# Designing a minibinder for ribosomal protein bL21

The target is the bacterial large ribosomal subunit protein bL21.

Target sequence: MYAIVDVGGKQYKVEEEQIIYVEKVKSVEAGDEITLDKVLFLKTDENSKVGTPYVDGAKVVAEVVEHGKDRKVQIVKFEGRKNYRRKKGHRQPYTALKVKEIQG

Starting binder sequence: GDDEEEPEFLQQREINLEILEDLSEIADAILEKVGSGDLSKKKKKKYIQAFSTLFLRATRNVSLDESTKELIKKLRRQLQELESAVDADD

This is the structural model for those sequences.
Amino acid sequence: MYAIVDVGGKQYKVEEEQIIYVEKVKSVEAGDEITLDKVLFLKTDENSKVGTPYVDGAKVVAEVVEHGKDRKVQIVKFEGRKNYRRKKGHRQPYTALKVKEIQG
Amino acid sequence: GDDEEEPEFLQQREINLEILEDLSEIADAILEKVGSGDLSKKKKKKYIQAFSTLFLRATRNVSLDESTKELIKKLRRQLQELESAVDADD
């Protein structure tokens, strides 16, 4: 059982008990529980549900593990031109989420 | 500085590959829904849009070894199949 969720405009594959690293989620602290309700796709043992754009009634319950900035980021080339060469040594703020339950 | 990066997490490349691997099943789920005959053409197109969005986002940043290239080819064919199924709806 897994889901694909949209968090901050990016997509993530999530499974229960997995830790994922997303762009920093404001207004939450380590230990808080949050709900990710932008589920793009849900695979259960019995069937698959496709969102248009989101799967109705599906949500992912996660616990905030930590916030941080010191995760190394991979250098990635994009075909876009804007601001591509202006930043150096960027440390991306992130929130680590532990997936507690996938409901749907 | 000459070391410019987009803000992207180290795991994103691996996530994109995993999503590509799952998209074949997602395409099958969509084809089943489209084939059921209960959906308007507009709603069928929304399912195709959903697949296309997942596919395009996953291909932005992924390693292009031979197995991944074959997977992308397969998924592109599945997208064409979905589009054809909607266009053939009379």
């Amino acid at each position: 059982m897994y889901a694909i969720v949209d968090v901050g405009g990016k997509q993530y594959k999530v499974e229960e008990e997995q830790i994922i690293y997303v762009e920093k989620v404001k207004s939450v602290e380590a230990g808080d529980e949050i709900t990710l309700d932008k589920v793009l796709f849900l695979k259960t043992d019995e069937n698959s549900k496709v969102g248009t754009p989101y799967v109705d009634g599906a949500k992912v319950v996660a616990e905030v593990v930590e916030h941080g900035k010191d995760r190394k980021v991979q250098i990635v080339k994009f075909e876009g031109r804007k601001n591509y060469r202006r930043k150096k040594g960027h440390r991306q703020p992130y929130t680590a989420l532990k997936v507690k339950e996938i409901q749907g | 500085g000459d070391d410019e990066e987009e803000p992207e997490f180290l795991q994103q490349r691996e996530i994109n590959l995993e999503i590509l691997e799952d998209l074949s099943e997602i395409a099958d789920a969509i084809l089943e829904k489209v084939g059921s005959g209960d959906l308007s053409k507009k709603k069928k197109k929304k399912y195709i849009q959903a697949f296309s969005t997942l596919f395009l986002r996953a291909t932005r940043n992924v390693s292009l070894d031979e197995s991944t290239k074959e997977l992308i080819k397969k998924l592109r064919r599945q997208l064409q199949e979905l589009e054809s199924a909607v266009d053939a709806d009379d």

All structures and changes in binding described here come from computation, not from measurement.

## Helix 2 and the N-terminal region

The first mutant changes the binder's phenylalanine 9 to threonine and arginine 57 to glutamine. It is predicted to bind more weakly than the starting sequence, which remains our working design. Phe9, in helix 1, only grazes target Gln92, while Arg57, in helix 2, forms a salt bridge with target Asp6 and lies against target Gln11. The mutant cannot be placed reliably, and this comparison alone cannot separate the two substitutions.

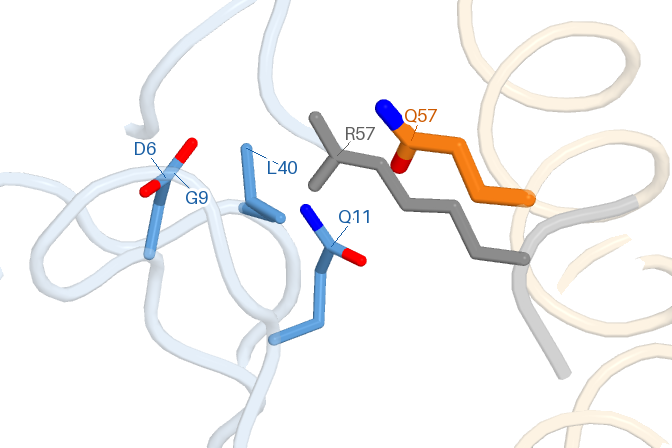
Arginine 57 to glutamine near target Asp6, Gly9, Gln11 and Leu40, with the old side chain gray, the new one orange and target residues blue. The close-ups each come from a single predicted structure, whose polar contacts are dashed; a bond that most other predictions lack is treated as absent in the text.

Next come leucine 54 to tyrosine and arginine 60 to isoleucine, both in helix 2. The model reports severely impaired binding. Leu54 rests on target Leu40 and makes a backbone hydrogen bond to target Gln11, whereas Arg60 has no lasting partner. No dependable pose emerges. A bulky ring at position 54 is a plausible cause, though either substitution could contribute.

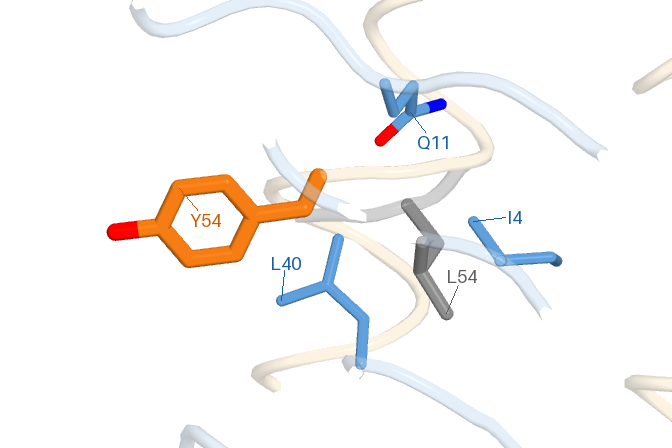
Leucine 54 to tyrosine, laid onto the earlier pose, with target Ile4, Gln11 and Leu40.

With aspartate 2 to glycine, mutant and working design are expected to bind about equally. Neither residue, near the tip of the binder's N-terminal loop, holds on to the target, so the lost charge has no partner to miss it. Binder Phe9 picks up a contact with target Asp70, without evident benefit.

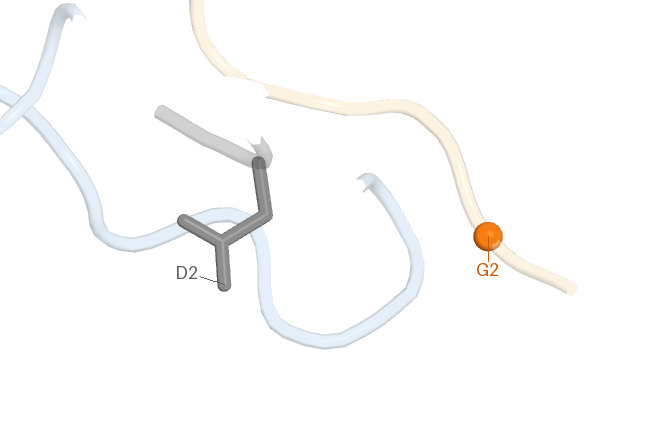
Aspartate 2 to glycine, with the old binder laid onto the new pose and no target residue close enough to draw.

The glutamate 6 to tyrosine mutant probably binds about as strongly as the working design. Glu6, in the same loop, has no steady contact; the tyrosine settles against target Arg71 as the pose shifts. Aromatic rings often pair well with arginine, but a new contact need not bring a net gain, and the substitution is not kept.

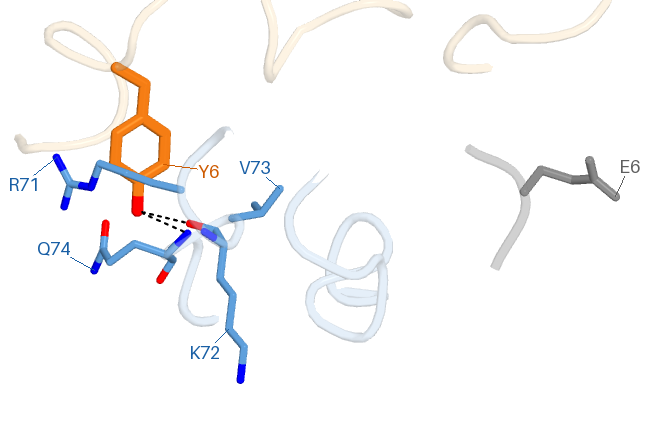
Glutamate 6 to tyrosine, with the old binder laid onto the new pose, beside target Arg71, Lys72, Val73 and Gln74.

The predicted effect of leucine 54 to histidine is a sharp drop in target engagement. Leucine's packing on target Leu40 and its backbone hydrogen bond to target Gln11 give way to a complex with no trustworthy pose. This time position 54 alone is responsible, and we can infer that a rigid, polar ring suits this hydrophobic spot poorly.

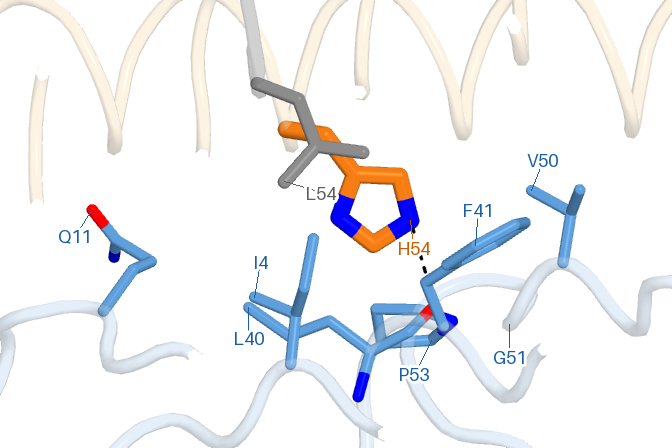
Leucine 54 to histidine among target Ile4, Gln11, Leu40, Phe41, Val50, Gly51 and Pro53.

Changing lysine 46 to tyrosine gives a much weaker predicted binder. Lys46, in helix 2, lies against Thr52 in a target loop, and the mutant finds no reliable placement. A slender, flexible chain may fit here where a ring cannot, but this modest contact does not explain so large a loss.

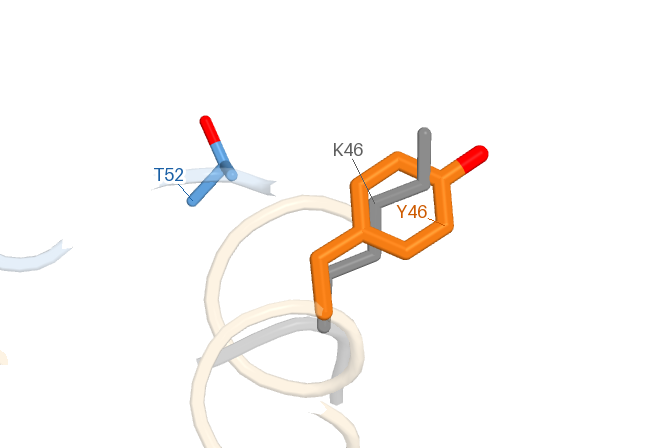
Lysine 46 to tyrosine beside target Thr52.

For arginine 57 to glutamine on its own, the model indicates impaired binding. Again the pose is uncertain, so the first mutant's decline did not require the change at position 9. Glutamine is shorter than arginine and uncharged, which suggests that the salt bridge to target Asp6 helps anchor helix 2.

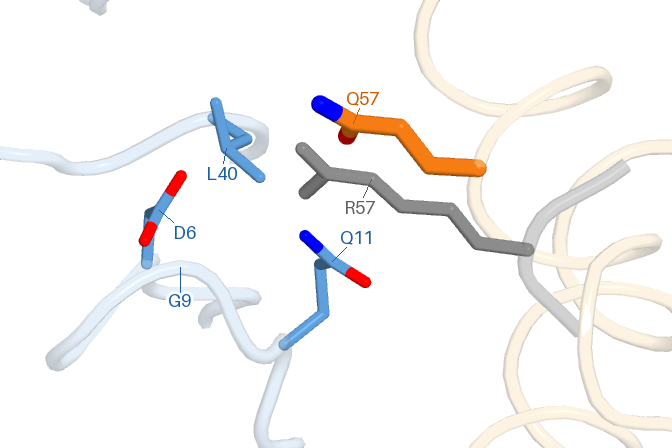
Arginine 57 to glutamine with target Asp6, Gly9, Gln11 and Leu40.

Set against the working design, leucine 54 to methionine is predicted to bind tighter. Met54 keeps the backbone hydrogen bond to target Gln11 and the contact with target Leu40, and now packs against that glutamine too. Binder Ile26 also gains contact with target Val50. A flexible, unbranched hydrophobic chain seems to follow this surface as the rings could not. This mutant becomes the working design.

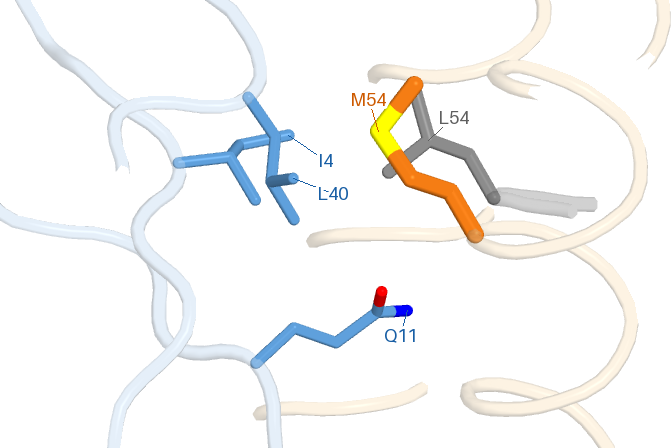
Leucine 54 to methionine with target Ile4, Gln11 and Leu40.

## The N-terminal loop and the Val50 patch

The glutamate 5 to valine mutant probably binds as strongly as the working design. Glu5 has no settled partner, and valine merely brushes target Lys72. The pose shifts, and binder Phe9 leaves target Gln92. A small hydrophobic group here apparently reaches too little surface to matter, and it is not carried forward.

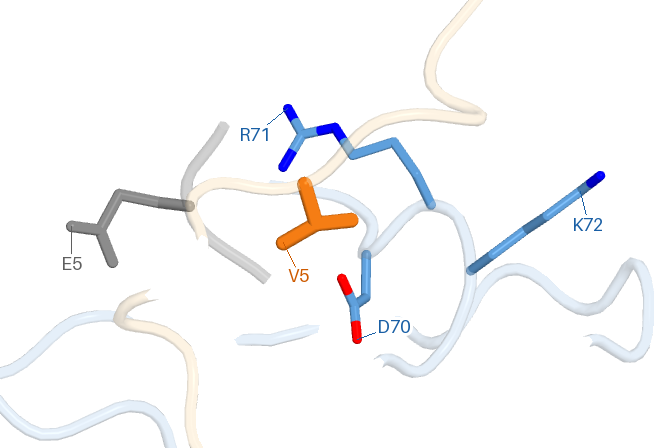
Glutamate 5 to valine, with the old binder laid onto the new pose, near target Asp70, Arg71 and Lys72.

Tyrosine 47 to tryptophan greatly reduces predicted engagement. From helix 2, Tyr47 covers target Val50 and Thr52; tryptophan retains only the valine. The binder shifts, bringing its Met54 onto target Phe41 but pulling its Ile26 off target Val50. The larger ring system likely disturbs the way both helices sit on this patch.

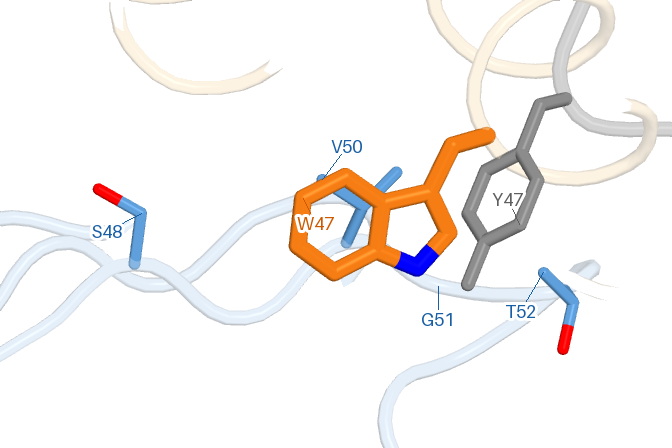
Tyrosine 47 to tryptophan with target Ser48, Val50, Gly51 and Thr52.

Aspartate 2 to glycine, now on the Met54 background, is no different from the working design in predicted binding. Position 2 again lacks a steady contact before or after. The pose moves and the binder's Gln11 comes against target Tyr21, to no apparent advantage.

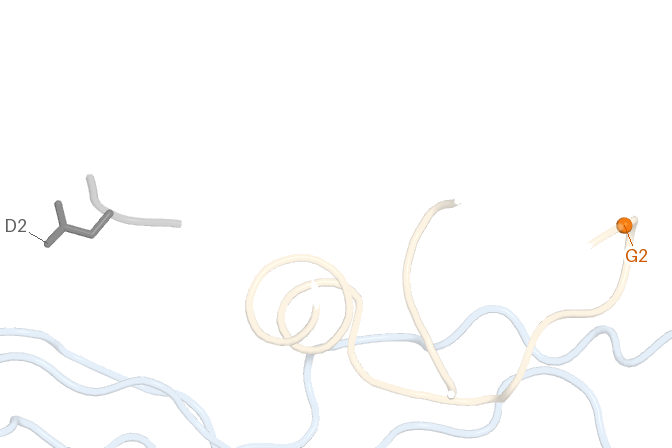
Aspartate 2 to glycine, with the old binder laid onto the new pose and no target residue within drawing range.

For alanine 29 to valine, the model reports improved binding. Ala29, in helix 1, scarcely reaches target Ser48, while valine packs against it. The two extra methyl groups plausibly fill a small gap at the edge of the hydrophobic patch. Val29 joins Met54 in the working design.

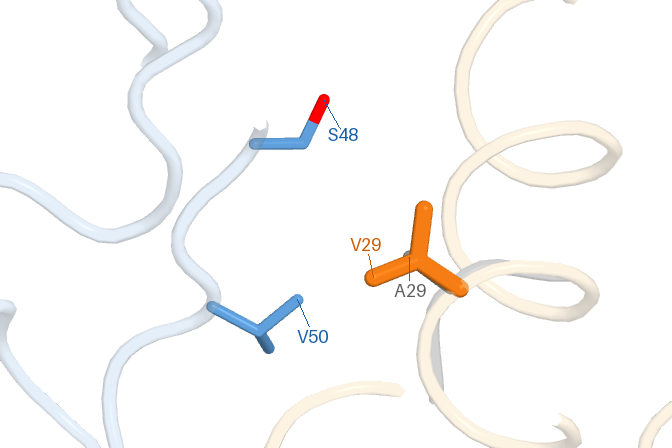
Alanine 29 to valine with target Ser48 and Val50.

Compared with that design, isoleucine 26 to leucine is expected to bind far more weakly. Both side chains, in helix 1, pack on target Phe41 and Val50, and binder Met54 even gains contact with target Ile4. The contacts therefore do not explain the loss. Since the two residues differ only in where they branch, exact shape may matter here.

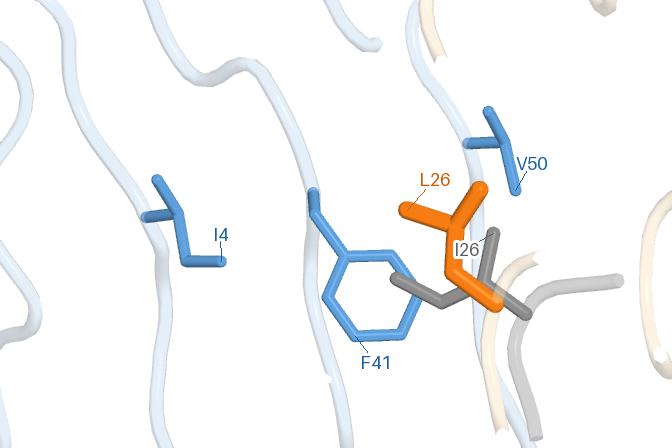
Isoleucine 26 to leucine with target Ile4, Phe41 and Val50.

## The N-terminus and helix 1

A mutant combining glutamate 5 to phenylalanine with glutamate 8 to leucine probably binds much more strongly. Previously Glu5 had no steady contact and Glu8, at the start of helix 1, just skimmed target Asp70. Now Phe5 packs on target Tyr21, Asp70 and Tyr94, and its backbone hydrogen-bonds to that of target Arg71. Leu8 lies against target Tyr21, Glu23, Gln92 and Tyr94, with a backbone hydrogen bond to Asp70.

Elsewhere, binder Asp2 gains a salt bridge with target Arg91, and binder Lys43 a hydrogen bond to target Thr52. Hydrophobic groups appear to dock the N-terminus on the target's tyrosines, and removing two negative charges near its Glu23 and Asp70 may also help. Neither substitution can be credited alone, and both enter the working design.

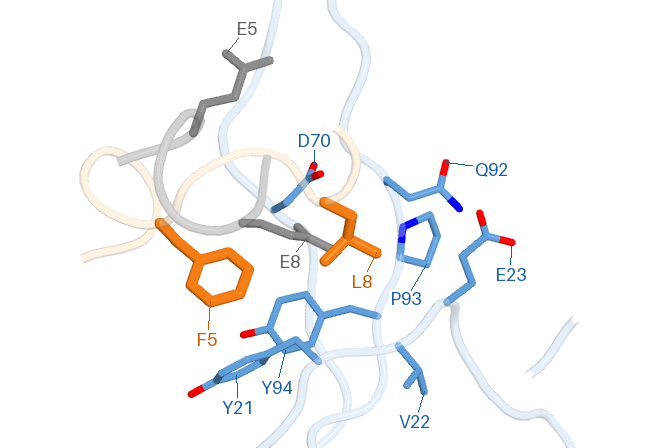
Glutamate 8 to leucine and glutamate 5 to phenylalanine with target Tyr21, Val22, Glu23, Asp70, Gln92, Pro93 and Tyr94.

Glutamate 6 to serine lowers predicted engagement. In the working design Glu6 now forms a salt bridge with target Arg71; serine instead touches and hydrogen-bonds to target Asp70. Binder Gln11 gains packing and a hydrogen bond at target Tyr21, but Phe5 loses its packing on Tyr21 and Asp70, and Asp2 its salt bridge. Glu6 was replaceable by tyrosine earlier, so its charge seems to matter once the loop is docked.

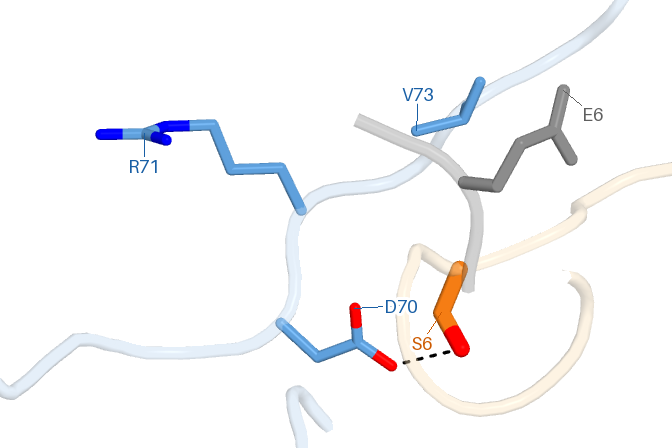
Glutamate 6 to serine with target Asp70, Arg71 and Val73.

Proline 7 to lysine makes a weaker predicted binder. Pro7 rests on target Arg71 and Val73, whereas lysine finds no stable partner. As the pose shifts, binder Phe5 loses target Tyr21 and its backbone bond to Arg71, and Asp2 parts from target Arg91. A positive charge near Arg71 may be a poor replacement for a nonpolar packing surface.

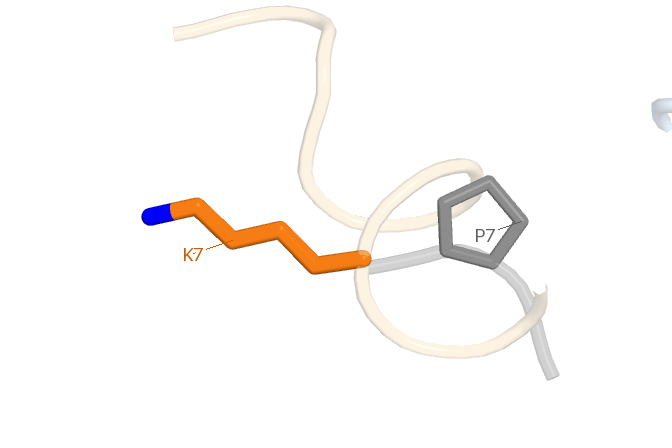
Proline 7 to lysine, with the old binder laid onto the new pose and no target residue near enough to show.

When aspartate 2 to glycine is made in this background, the model indicates unaltered binding. Asp2 now has packing and a salt bridge with target Arg91 to lose, and glycine keeps neither. That pairing evidently adds little, perhaps because it lies at a mobile chain end.

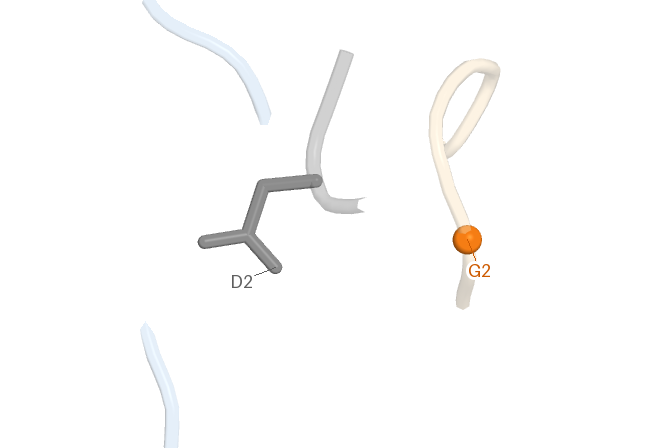
Aspartate 2 to glycine, with the old binder laid onto the new pose and no target residue drawn.

The proline 7 to phenylalanine mutant and the working design are predicted to bind about the same. In a shifted pose, Phe7 trades proline's packing on target Arg71 and Val73 for Tyr21, with backbone hydrogen bonds to Asp70 and Arg71. Binder Phe5 leaves target Tyr21 and Asp70 to pack on Ile75 and pair backbones with Val73. Binder Asp2 loses its salt bridge, and Glu6 approaches the like-charged target Asp70. Gains and losses seem to cancel, so Pro7 stays.

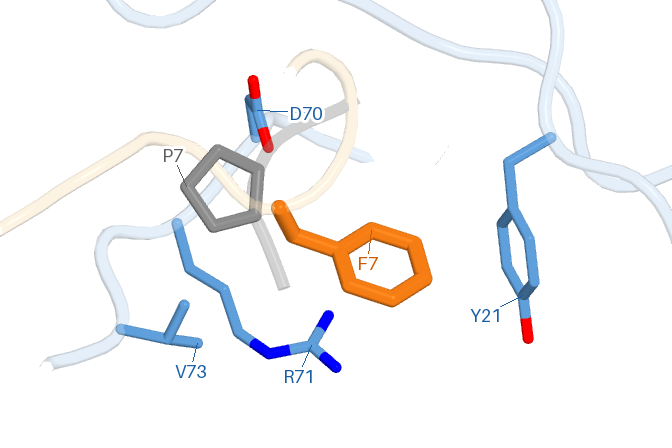
Proline 7 to phenylalanine with target Tyr21, Asp70, Arg71 and Val73.

The glutamate 25 to tyrosine mutant probably binds as strongly as the working design. Glu25, in helix 1, forms a salt bridge with target Lys43. Tyrosine instead packs on target Phe41, Lys43 and Ser48 and hydrogen-bonds to the serine. Binder Asp22 gains a hydrogen bond to target Tyr2 but stops packing on target Lys13. Broader packing appears only to offset the lost charge pair, and Glu25 is retained.

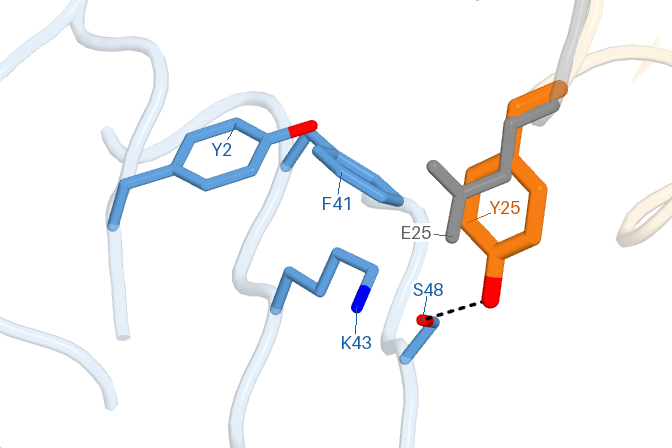
Glutamate 25 to tyrosine with target Tyr2, Phe41, Lys43 and Ser48.

## The whole interface

The best design overall carries Phe5, Leu8, Val29 and Met54. It has a confidently modelled interface and is predicted to bind far better than the starting sequence.

Final binder sequence: GDDEFEPLFLQQREINLEILEDLSEIADVILEKVGSGDLSKKKKKKYIQAFSTMFLRATRNVSLDESTKELIKKLRRQLQELESAVDADD

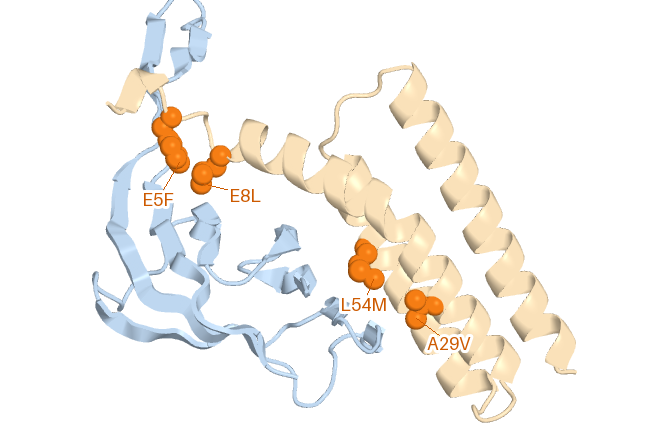
The final complex, with the target pale blue, the binder pale orange and side chains that differ from the start as orange spheres.

The predictions favor closely fitted hydrophobic side chains on the target strands bearing Leu40, Phe41 and Val50. That means isoleucine at binder position 26, tyrosine at 47, flexible methionine at 54, and valine at 29, which rests on target Val50 in the final model. Binder Ile15, Ile19 and Ile30 extend the packing, though they remain untested. Around this core, the models favor arginine at 57 opposite target Asp6 and lysine at 46 beside target Thr52, while position 25 accepts glutamate or tyrosine.

At target Tyr21 and Tyr94, the predictions favor Phe5 and Leu8 together, supported by an acidic Glu6 facing target Arg71 and a nonpolar residue at binder position 7. Position 2 matters little. They argue against rings at binder positions 46 and 54, tryptophan at 47, leucine at 26, lysine at 7, and removing the charge at 57 or, with the loop docked, at 6.